The target is a DUF424 family protein from Methanopyri.

Target sequence: MGRVYVNVFGTEDTVVVALCDEDLPGRVLKHGDLEVEVEPRFYVGENVTEDEALRELERVIEEYRHEKTVAVNALGENACRVVIRAGLAEHDDLGDIAGVPHVQVYLLPRE

Starting minibinder sequence: SEAMKLLKEIKEVLDERKEKGEMSSLFANKALGALFAVVAMKENGQETSIEIKDKEDNFLLEIYYNVVKMPVPKNKKLEDLIKKLAEQ

Folding the sequences together gives this model.
């Protein structure tokens, strides 16, 4: 099991959770005309296990789901597995950029 | 925030374009994710920018510091929304 970075950005009406496999930051992924740099300032937060990342993601959702949009941005096999284990996506929902899986999920506020 | 309101409008346009087959899901999802990321970073004090460069059949979306560079098929509503977002 690889480790992941978890980074959380709060704004007034949105919380963004960035999840990224620990070996990806600094890479440039090229997929046809698409270029993606795995930006450390966005993705590099606390280095944790998948279980710890899942608990942090679940905590953020529980704390904010009724007040804010929760946007989850996951890059890499381990990061995407966290999102799947949280029940927010299935394997068929994952995209692929240069052989690296990714997923983005948007949870709108609920009463 | 006004930026997040614009992002929700941008998401609606991107979702519609995906449904109509006007834009690939890969490019649409990546554009949206990058725009959310850059807005979140900017609101947390990071220096970032969004640029649109006009091309014949598409516009080139560039987000600095090298988060994303991609061509996007032209759509005036989407371009206007992204320009407004870049001004935030």
């Amino acid at each position: 099991m690889g480790r992941v970075y978890v980074n959380v950005f709060g704004t007034e009406d949105t919380v963004v959770v960035a999840l990224c496999d620990e070996d990806l930051p600094g890479r440039v992924l090229k997929h046809g005309d698409l270029e993606v740099e795995v930006e450390p300032r966005f993705y590099v937060g606390e280095n944790v296990t998948e279980d710890e990342a899942l608990r942090e993601l679940e905590r953020v959702i529980e704390e904010y789901r009724h007040e804010k949009t929760v946007a989850v941005n996951a890059l890499g096999e381990n990061a995407c597995r966290v999102v799947i284990r949280a029940g927010l996506a299935e394997h068929d929902d994952l995209g692929d950029i240069a052989g690296v899986p990714h997923v983005q999920v948007y949870l709108l506020p609920r009463e | 925030s006004e930026a997040m309101k614009l992002l929700k409008e941008i998401k609606e346009v991107l979702d519609e374009r995906k449904e109509k087959g006007e834009m690939s899901s890969l490019f649409a999802n990546k554009a949206l994710g990058a725009l959310f990321a850059v807005v979140a970073m900017k609101e947390n004090g990071q220096e970032t920018s969004i640029e649109i460069k006009d091309k014949e059949d598409n516009f080139l979306l560039e987000i600095y510091y090298n988060v994303v560079k991609m061509p996007v098929p032209k759509n005036k509503k989407l371009e206007d929304l992204i320009k407004k977002l870049a001004e935030q």

All structures and binding outcomes here are computed predictions, with no experimental measurement behind them.

## Mutant 1

The model says Leu26Gly + Phe27His weakens the interface. In the starting parent sequence, both binder residues lie against target Leu34, and Leu26 also reaches target His31 and His102. The mutant has no reliable pose, plausibly because helix 2 loses this hydrophobic cover.

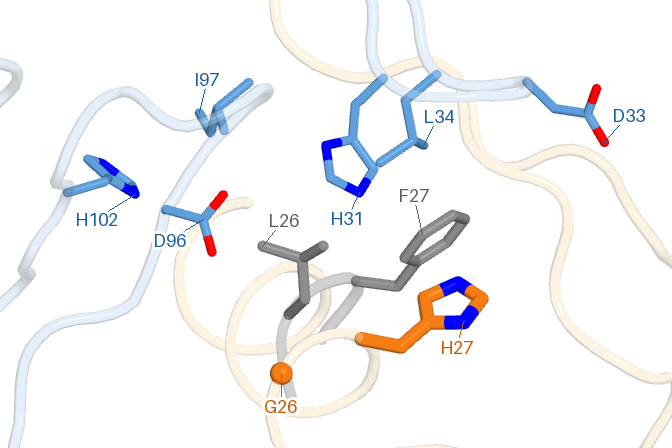
Leu26Gly + Phe27His, with old side chains gray, new ones orange, and target residues including His31, Leu34 and His102 blue. Dashes in these pictures mark polar contacts in a single prediction; the description keeps to bonds found in a majority of the models.

## Mutant 2

Set against the parent sequence, Glu47Asp + Lys69Ile has inferior predicted binding and cannot be placed confidently. Binder Glu47 only grazes target Arg41, while Lys69 pairs with target Glu35 through backbone atoms that isoleucine also has. These contacts do not explain the loss.

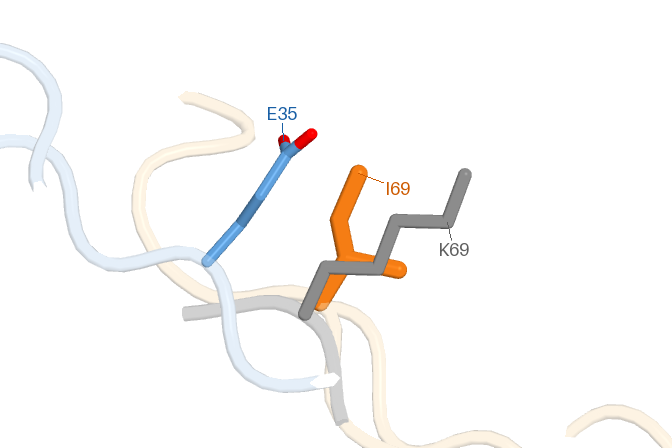
Lys69Ile overlaid on the parent pose, beside target Glu35.

## Mutant 3

Predicted binding after Asn29Tyr + Asn66Asp: reduced, with no dependable pose. In the parent, binder Asn29 brushes target Gln104 and Asn66 rests on target Glu37. Aspartate may repel that glutamate, or tyrosine may crowd the helix face.

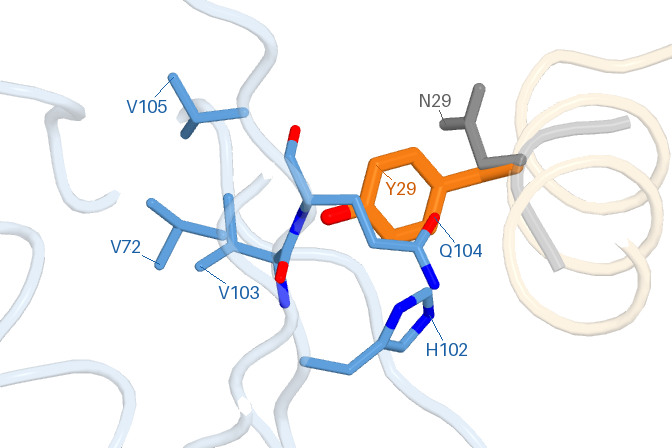
Asn29Tyr overlaid on the parent pose, near target His102 and Gln104.

## Mutant 4

If we introduce Met4Tyr + Ala37Val, we expect looser binding. The parent's Met4 meets target Asp13 and Thr14, and its Ala37 sits against target Phe42. Either site might lack room for extra bulk, but the mutant's placement is too uncertain to tell.

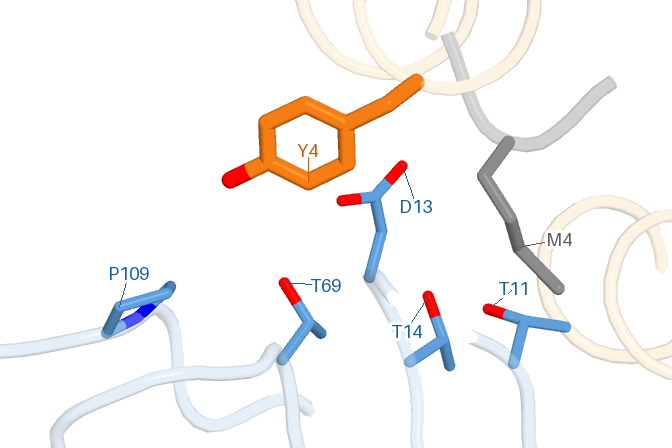
Met4Tyr near target Thr11, Asp13 and Thr14.

## Mutant 5

Ala40Asn + Lys69Tyr probably leaves the binder holding less tightly, according to the model, which finds no convincing pose. Binder Ala40 nestles against target Phe9 and Val16, a nonpolar patch likely to suit a methyl group better than an amide. The strand substitution may also contribute.

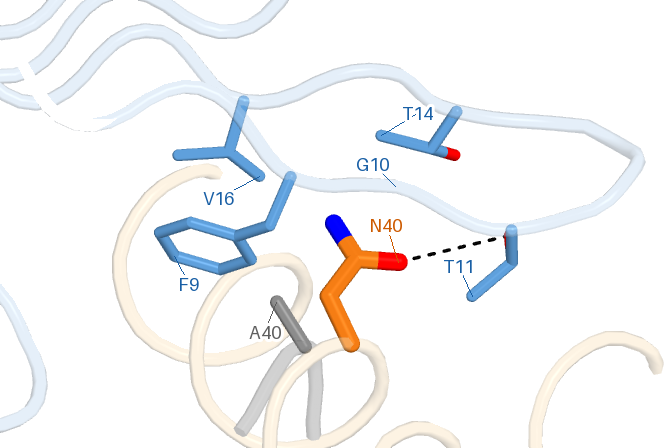
Ala40Asn beside target Phe9 and Val16.

## Mutant 6

The model says Phe27Glu + Val67Pro weakens the interface and leaves the pose unresolved. Binder Val67, in strand 3, pairs its backbone with target Glu37, and proline, lacking an amide hydrogen, could disrupt that pairing. Glutamate also puts a charge where binder Phe27 covers target Leu34.

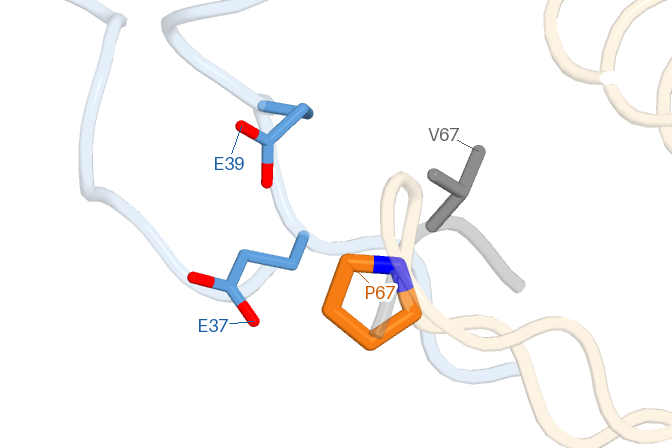
Val67Pro overlaid on the parent pose, beside target Glu37 and Glu39.

## Mutant 7

Compared with the parent sequence, Asn44Gln + Gln46Gly is computed to be inferior, with no trustworthy placement. Binder Asn44 leans on target Phe9, and Gln46 hydrogen-bonds to target Arg41. Glycine cannot supply that side-chain bond, and the longer Gln44 may fit the ring less well.

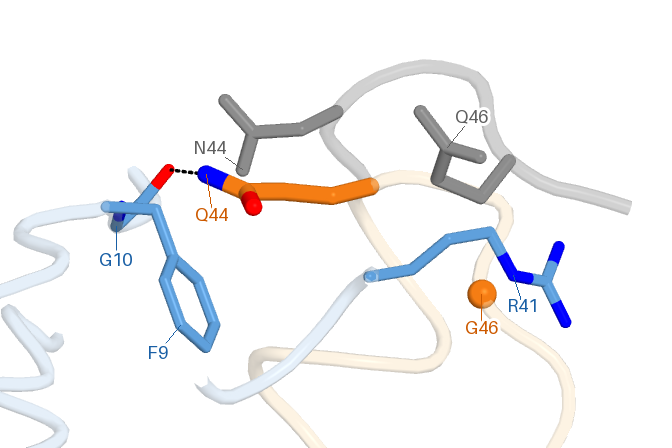
Asn44Gln + Gln46Gly near target Phe9, Gly10 and Arg41.

## Mutant 8

Modelled binding after Met4Leu + Leu26Gln: reduced, with the pose uncertain. Binder position 26 again gives up a hydrophobic side chain beside target Leu34, a plausible cause. An effect from reshaping binder Met4, by target Asp13 and Thr14, cannot be excluded.

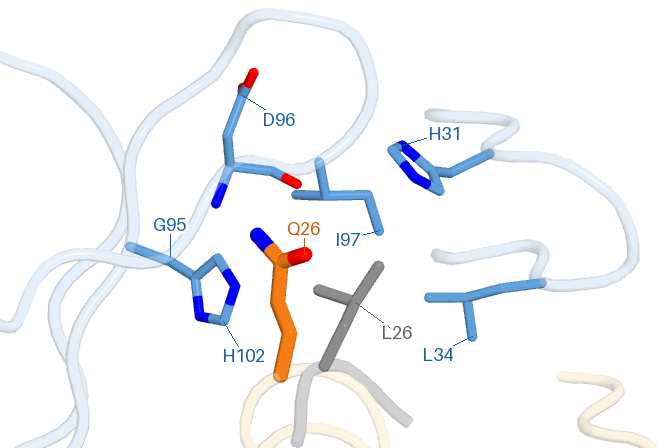
Leu26Gln overlaid on the parent pose, among target His31, Leu34 and His102.

## Mutant 9

If we introduce Lys30Val + Leu32Phe, we see much tighter predicted binding. Binder Lys30 touches target Leu34 and Val36, whereas Val30 touches Leu34 and Ile97, surroundings that presumably prefer a compact, uncharged group. Binder Phe32 keeps leucine's contact with target Tyr106.

Elsewhere, the binder's Gly33 backbone gains a hydrogen bond to target Gln104, its Phe36 reaches Ala71 and its Val68 reaches Val36, although some packing by binder Met4, Lys11 and Ala40 lapses. Both substitutions enter the parent sequence.

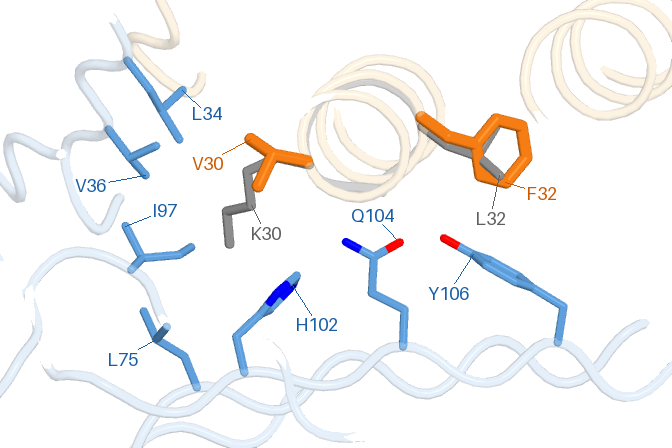
Lys30Val + Leu32Phe with target Leu34, Val36, Ile97 and Tyr106.

## Mutant 10

Ser1Arg + Met41Tyr is expected to leave the binder holding far less tightly. Binder residue 1 loses its backbone hydrogen bond to target Asp13. Tyr41 retains methionine's contacts with target Phe9 and Phe42 but trades packing on Arg41 for a bond to its backbone. The recently gained contacts with target Ile97, Gln104 and Val36 vanish, suggesting that the binder shifts.

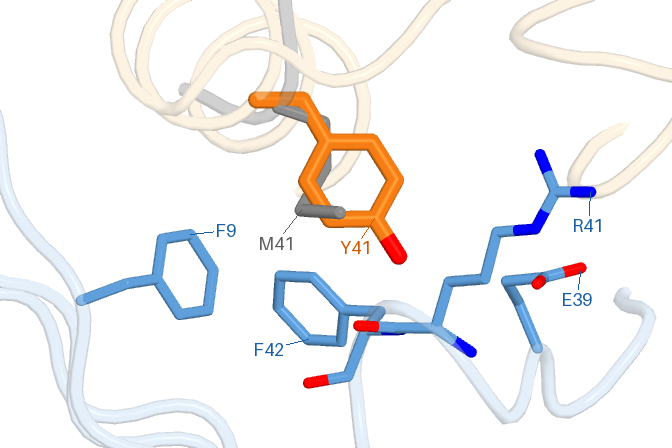
Met41Tyr among target Phe9, Arg41 and Phe42.

## Mutant 11

The model says Leu26Ser + Glu47Val greatly weakens the interface, leaving no credible pose. In the parent, binder Leu26 lies against target His31 and Asp96, while Glu47 hardly reaches target Arg41. Losing leucine is the likelier cause, in line with the glycine and glutamine mutants, though none isolates it.

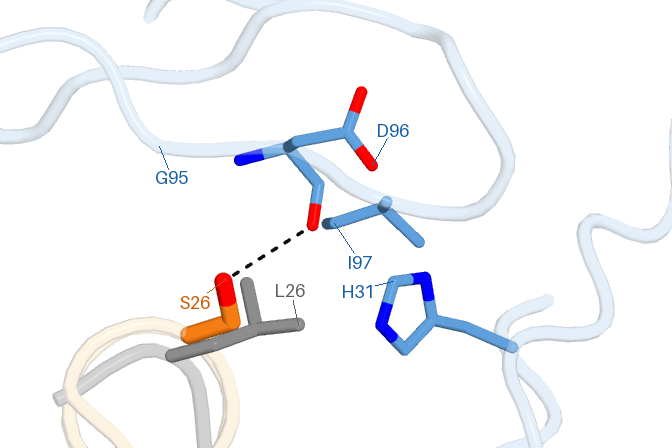
Leu26Ser near target His31, Asp96 and Ile97.

## Mutant 12

Set against the parent sequence, Val67Ser + Pro71Leu shows superior predicted binding. Binder Ser67 gives up valine's packing on target Glu37 but keeps the backbone pairing. Leu71 preserves the contact with target Asp33 and adds a backbone hydrogen bond to it, so replacing proline plausibly extends the strand pairing. Binder Phe27 now reaches Asp33 too. Both substitutions are carried forward.

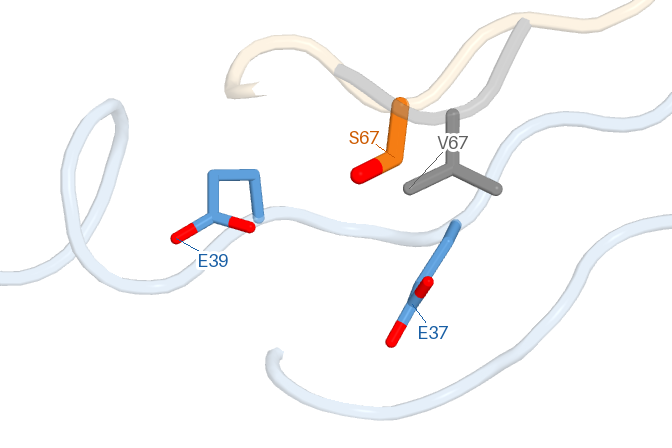
Val67Ser beside target Glu37 and Glu39.

## Mutant 13

Computed binding after Phe27Gln + Thr48Tyr: reduced. The binder's Phe27 ring covers target Asp33 and Leu34, whereas glutamine finds no lasting partner. Binder Leu26 picks up Leu34, but Val30 loses target Ile97. Binder position 48 makes no stable contact either way, which points tentatively to the missing ring.

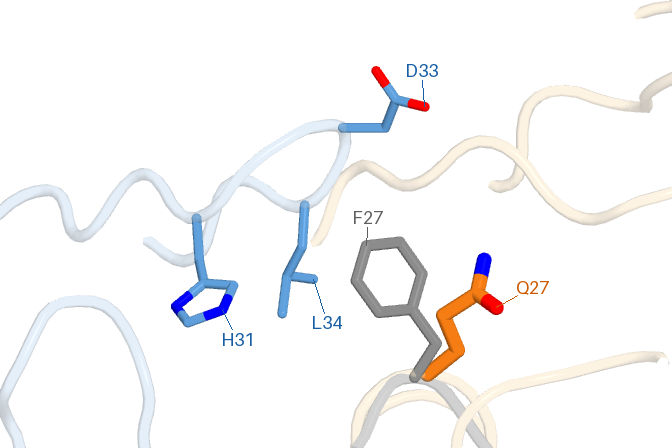
Phe27Gln near target His31, Asp33 and Leu34.

## Mutant 14

If we introduce Val30Arg + Lys69Arg, the prediction is far looser binding and no reliable pose. Arg30 returns a long, charged binder side chain to the patch at target Leu34 and Ile97. That seems more disruptive than the conservative exchange at binder position 69, whose backbone pairs with target Glu35.

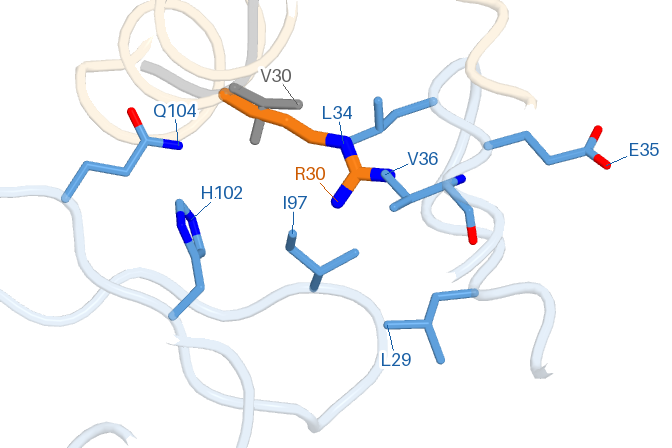
Val30Arg overlaid on the parent pose, among target Leu34, Val36 and Ile97.

## Mutant 15

By the model's estimate, Phe32Leu + Tyr65Phe leaves the binder holding more tightly. Binder Leu32 still meets target Tyr106, so phenylalanine appears unnecessary there. Phe65 keeps tyrosine's contact with target Arg41 and adds Glu39.

In helix 1, binder Met4 gains target Thr11 and Thr14, and Lys11 regains Tyr106. Packing on target Ala71 and a hydrogen bond to Thr11 are lost. Both substitutions join the parent sequence.

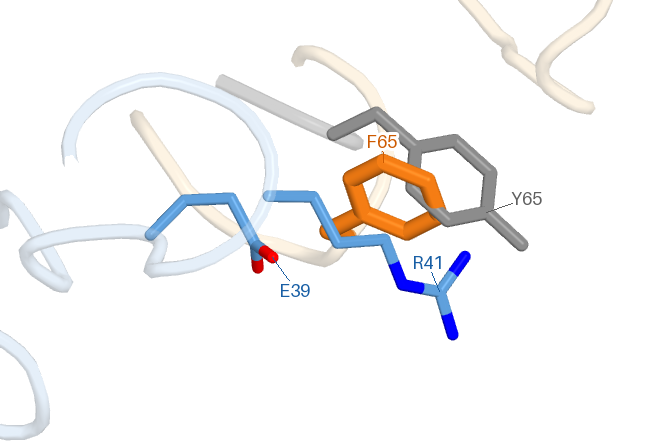
Tyr65Phe beside target Glu39 and Arg41.

## Mutant 16

The model says Gly33Tyr + Leu71Val sharply weakens the interface, and it cannot settle on a pose. Binder Gly33 skims target Asn73, Gln104 and Tyr106, probably leaving no room for a ring. Valine could in principle keep binder Leu71's backbone bond to target Asp33, making it the weaker suspect.

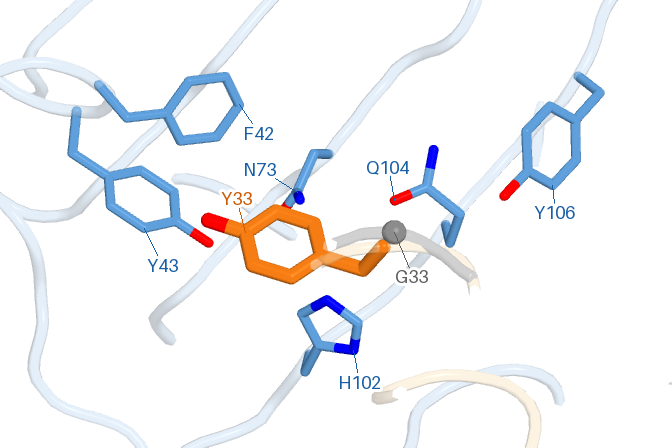
Gly33Tyr overlaid on the parent pose, near target Asn73, Gln104 and Tyr106.

## Mutant 17

Compared with the parent sequence, Phe27Asn + Ser67Asn is about equal in predicted binding. Binder Asn27 largely lets go of target Asp33 and Leu34, and Leu71 loses its backbone bond to Asp33. Possibly in compensation, binder Asn67 adds hydrogen bonds to target Glu37 and Glu39, and Gly33 bonds to target Tyr106. The parent is retained.

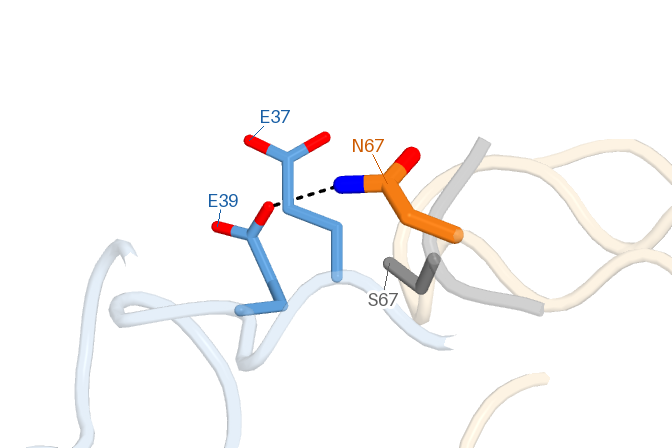
Ser67Asn beside target Glu37 and Glu39.

## Mutant 18

Predicted binding after Met4Lys + Phe65Gly: improved. Binder Lys4 drops methionine's contacts with target Thr11 and Thr14 but stays on Asp13, where opposite charges may help. Gly65 gives up the ring's packing on target Glu39 and Arg41, perhaps letting the loop relax. The binder's Ser1 gains a hydrogen bond to target Asp13, its Leu26 reaches Ile97 and its Asn44 meets Phe9. Both substitutions are kept.

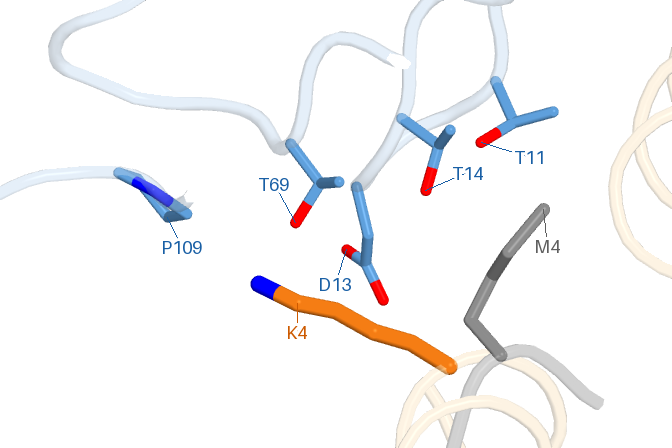
Met4Lys near target Thr11, Asp13 and Thr14.

## Best design and target preferences

Mutant 18 ranks highest, with far better predicted binding than the start, from which it differs by Met4Lys + Lys30Val + Tyr65Gly + Val67Ser + Pro71Leu.

Final sequence: SEAKKLLKEIKEVLDERKEKGEMSSLFANVALGALFAVVAMKENGQETSIEIKDKEDNFLLEIYGNSVKMLVPKNKKLEDLIKKLAEQ

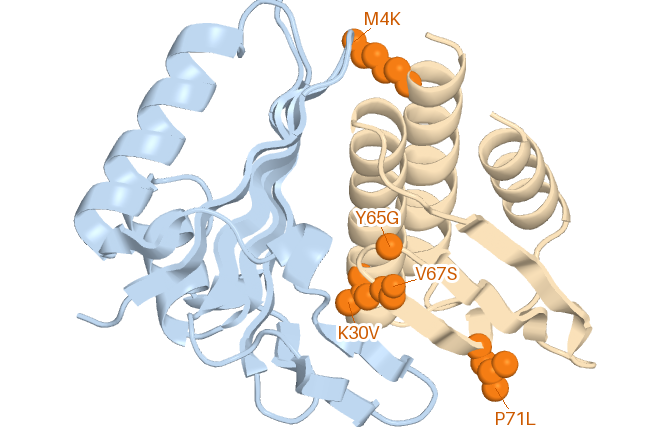
The final complex, with the target pale blue, the binder pale orange and side chains that differ from the start as orange spheres.

Because substitutions come in pairs, preferences at single positions are inferences. Along binder helix 2, the predictions favor hydrophobic Leu26 and Val30 around target Leu34 and Ile97, preferably with Phe27 alongside. They favor small residues at binder positions 33, 37 and 40, facing target Tyr106, Phe42 and Val16. Binder Leu32 and Phe36 cover target Tyr106, and flexible Met41 lies against target Phe9, Arg41 and Phe42.

In strand 3, they favor binder residues 67, 69 and 71 pairing their backbones with target Glu37, Glu35 and Asp33, with serine or asparagine acceptable at 67. At the edges, polar partners suit the target's charges: binder Ser1 and Lys4 for Asp13, and Gln46 for Arg41.

The predictions disfavor binders with glycine or polar residues at 26, long positive side chains at 30, added bulk at 33, 37, 40 or 41, or proline in the pairing strand.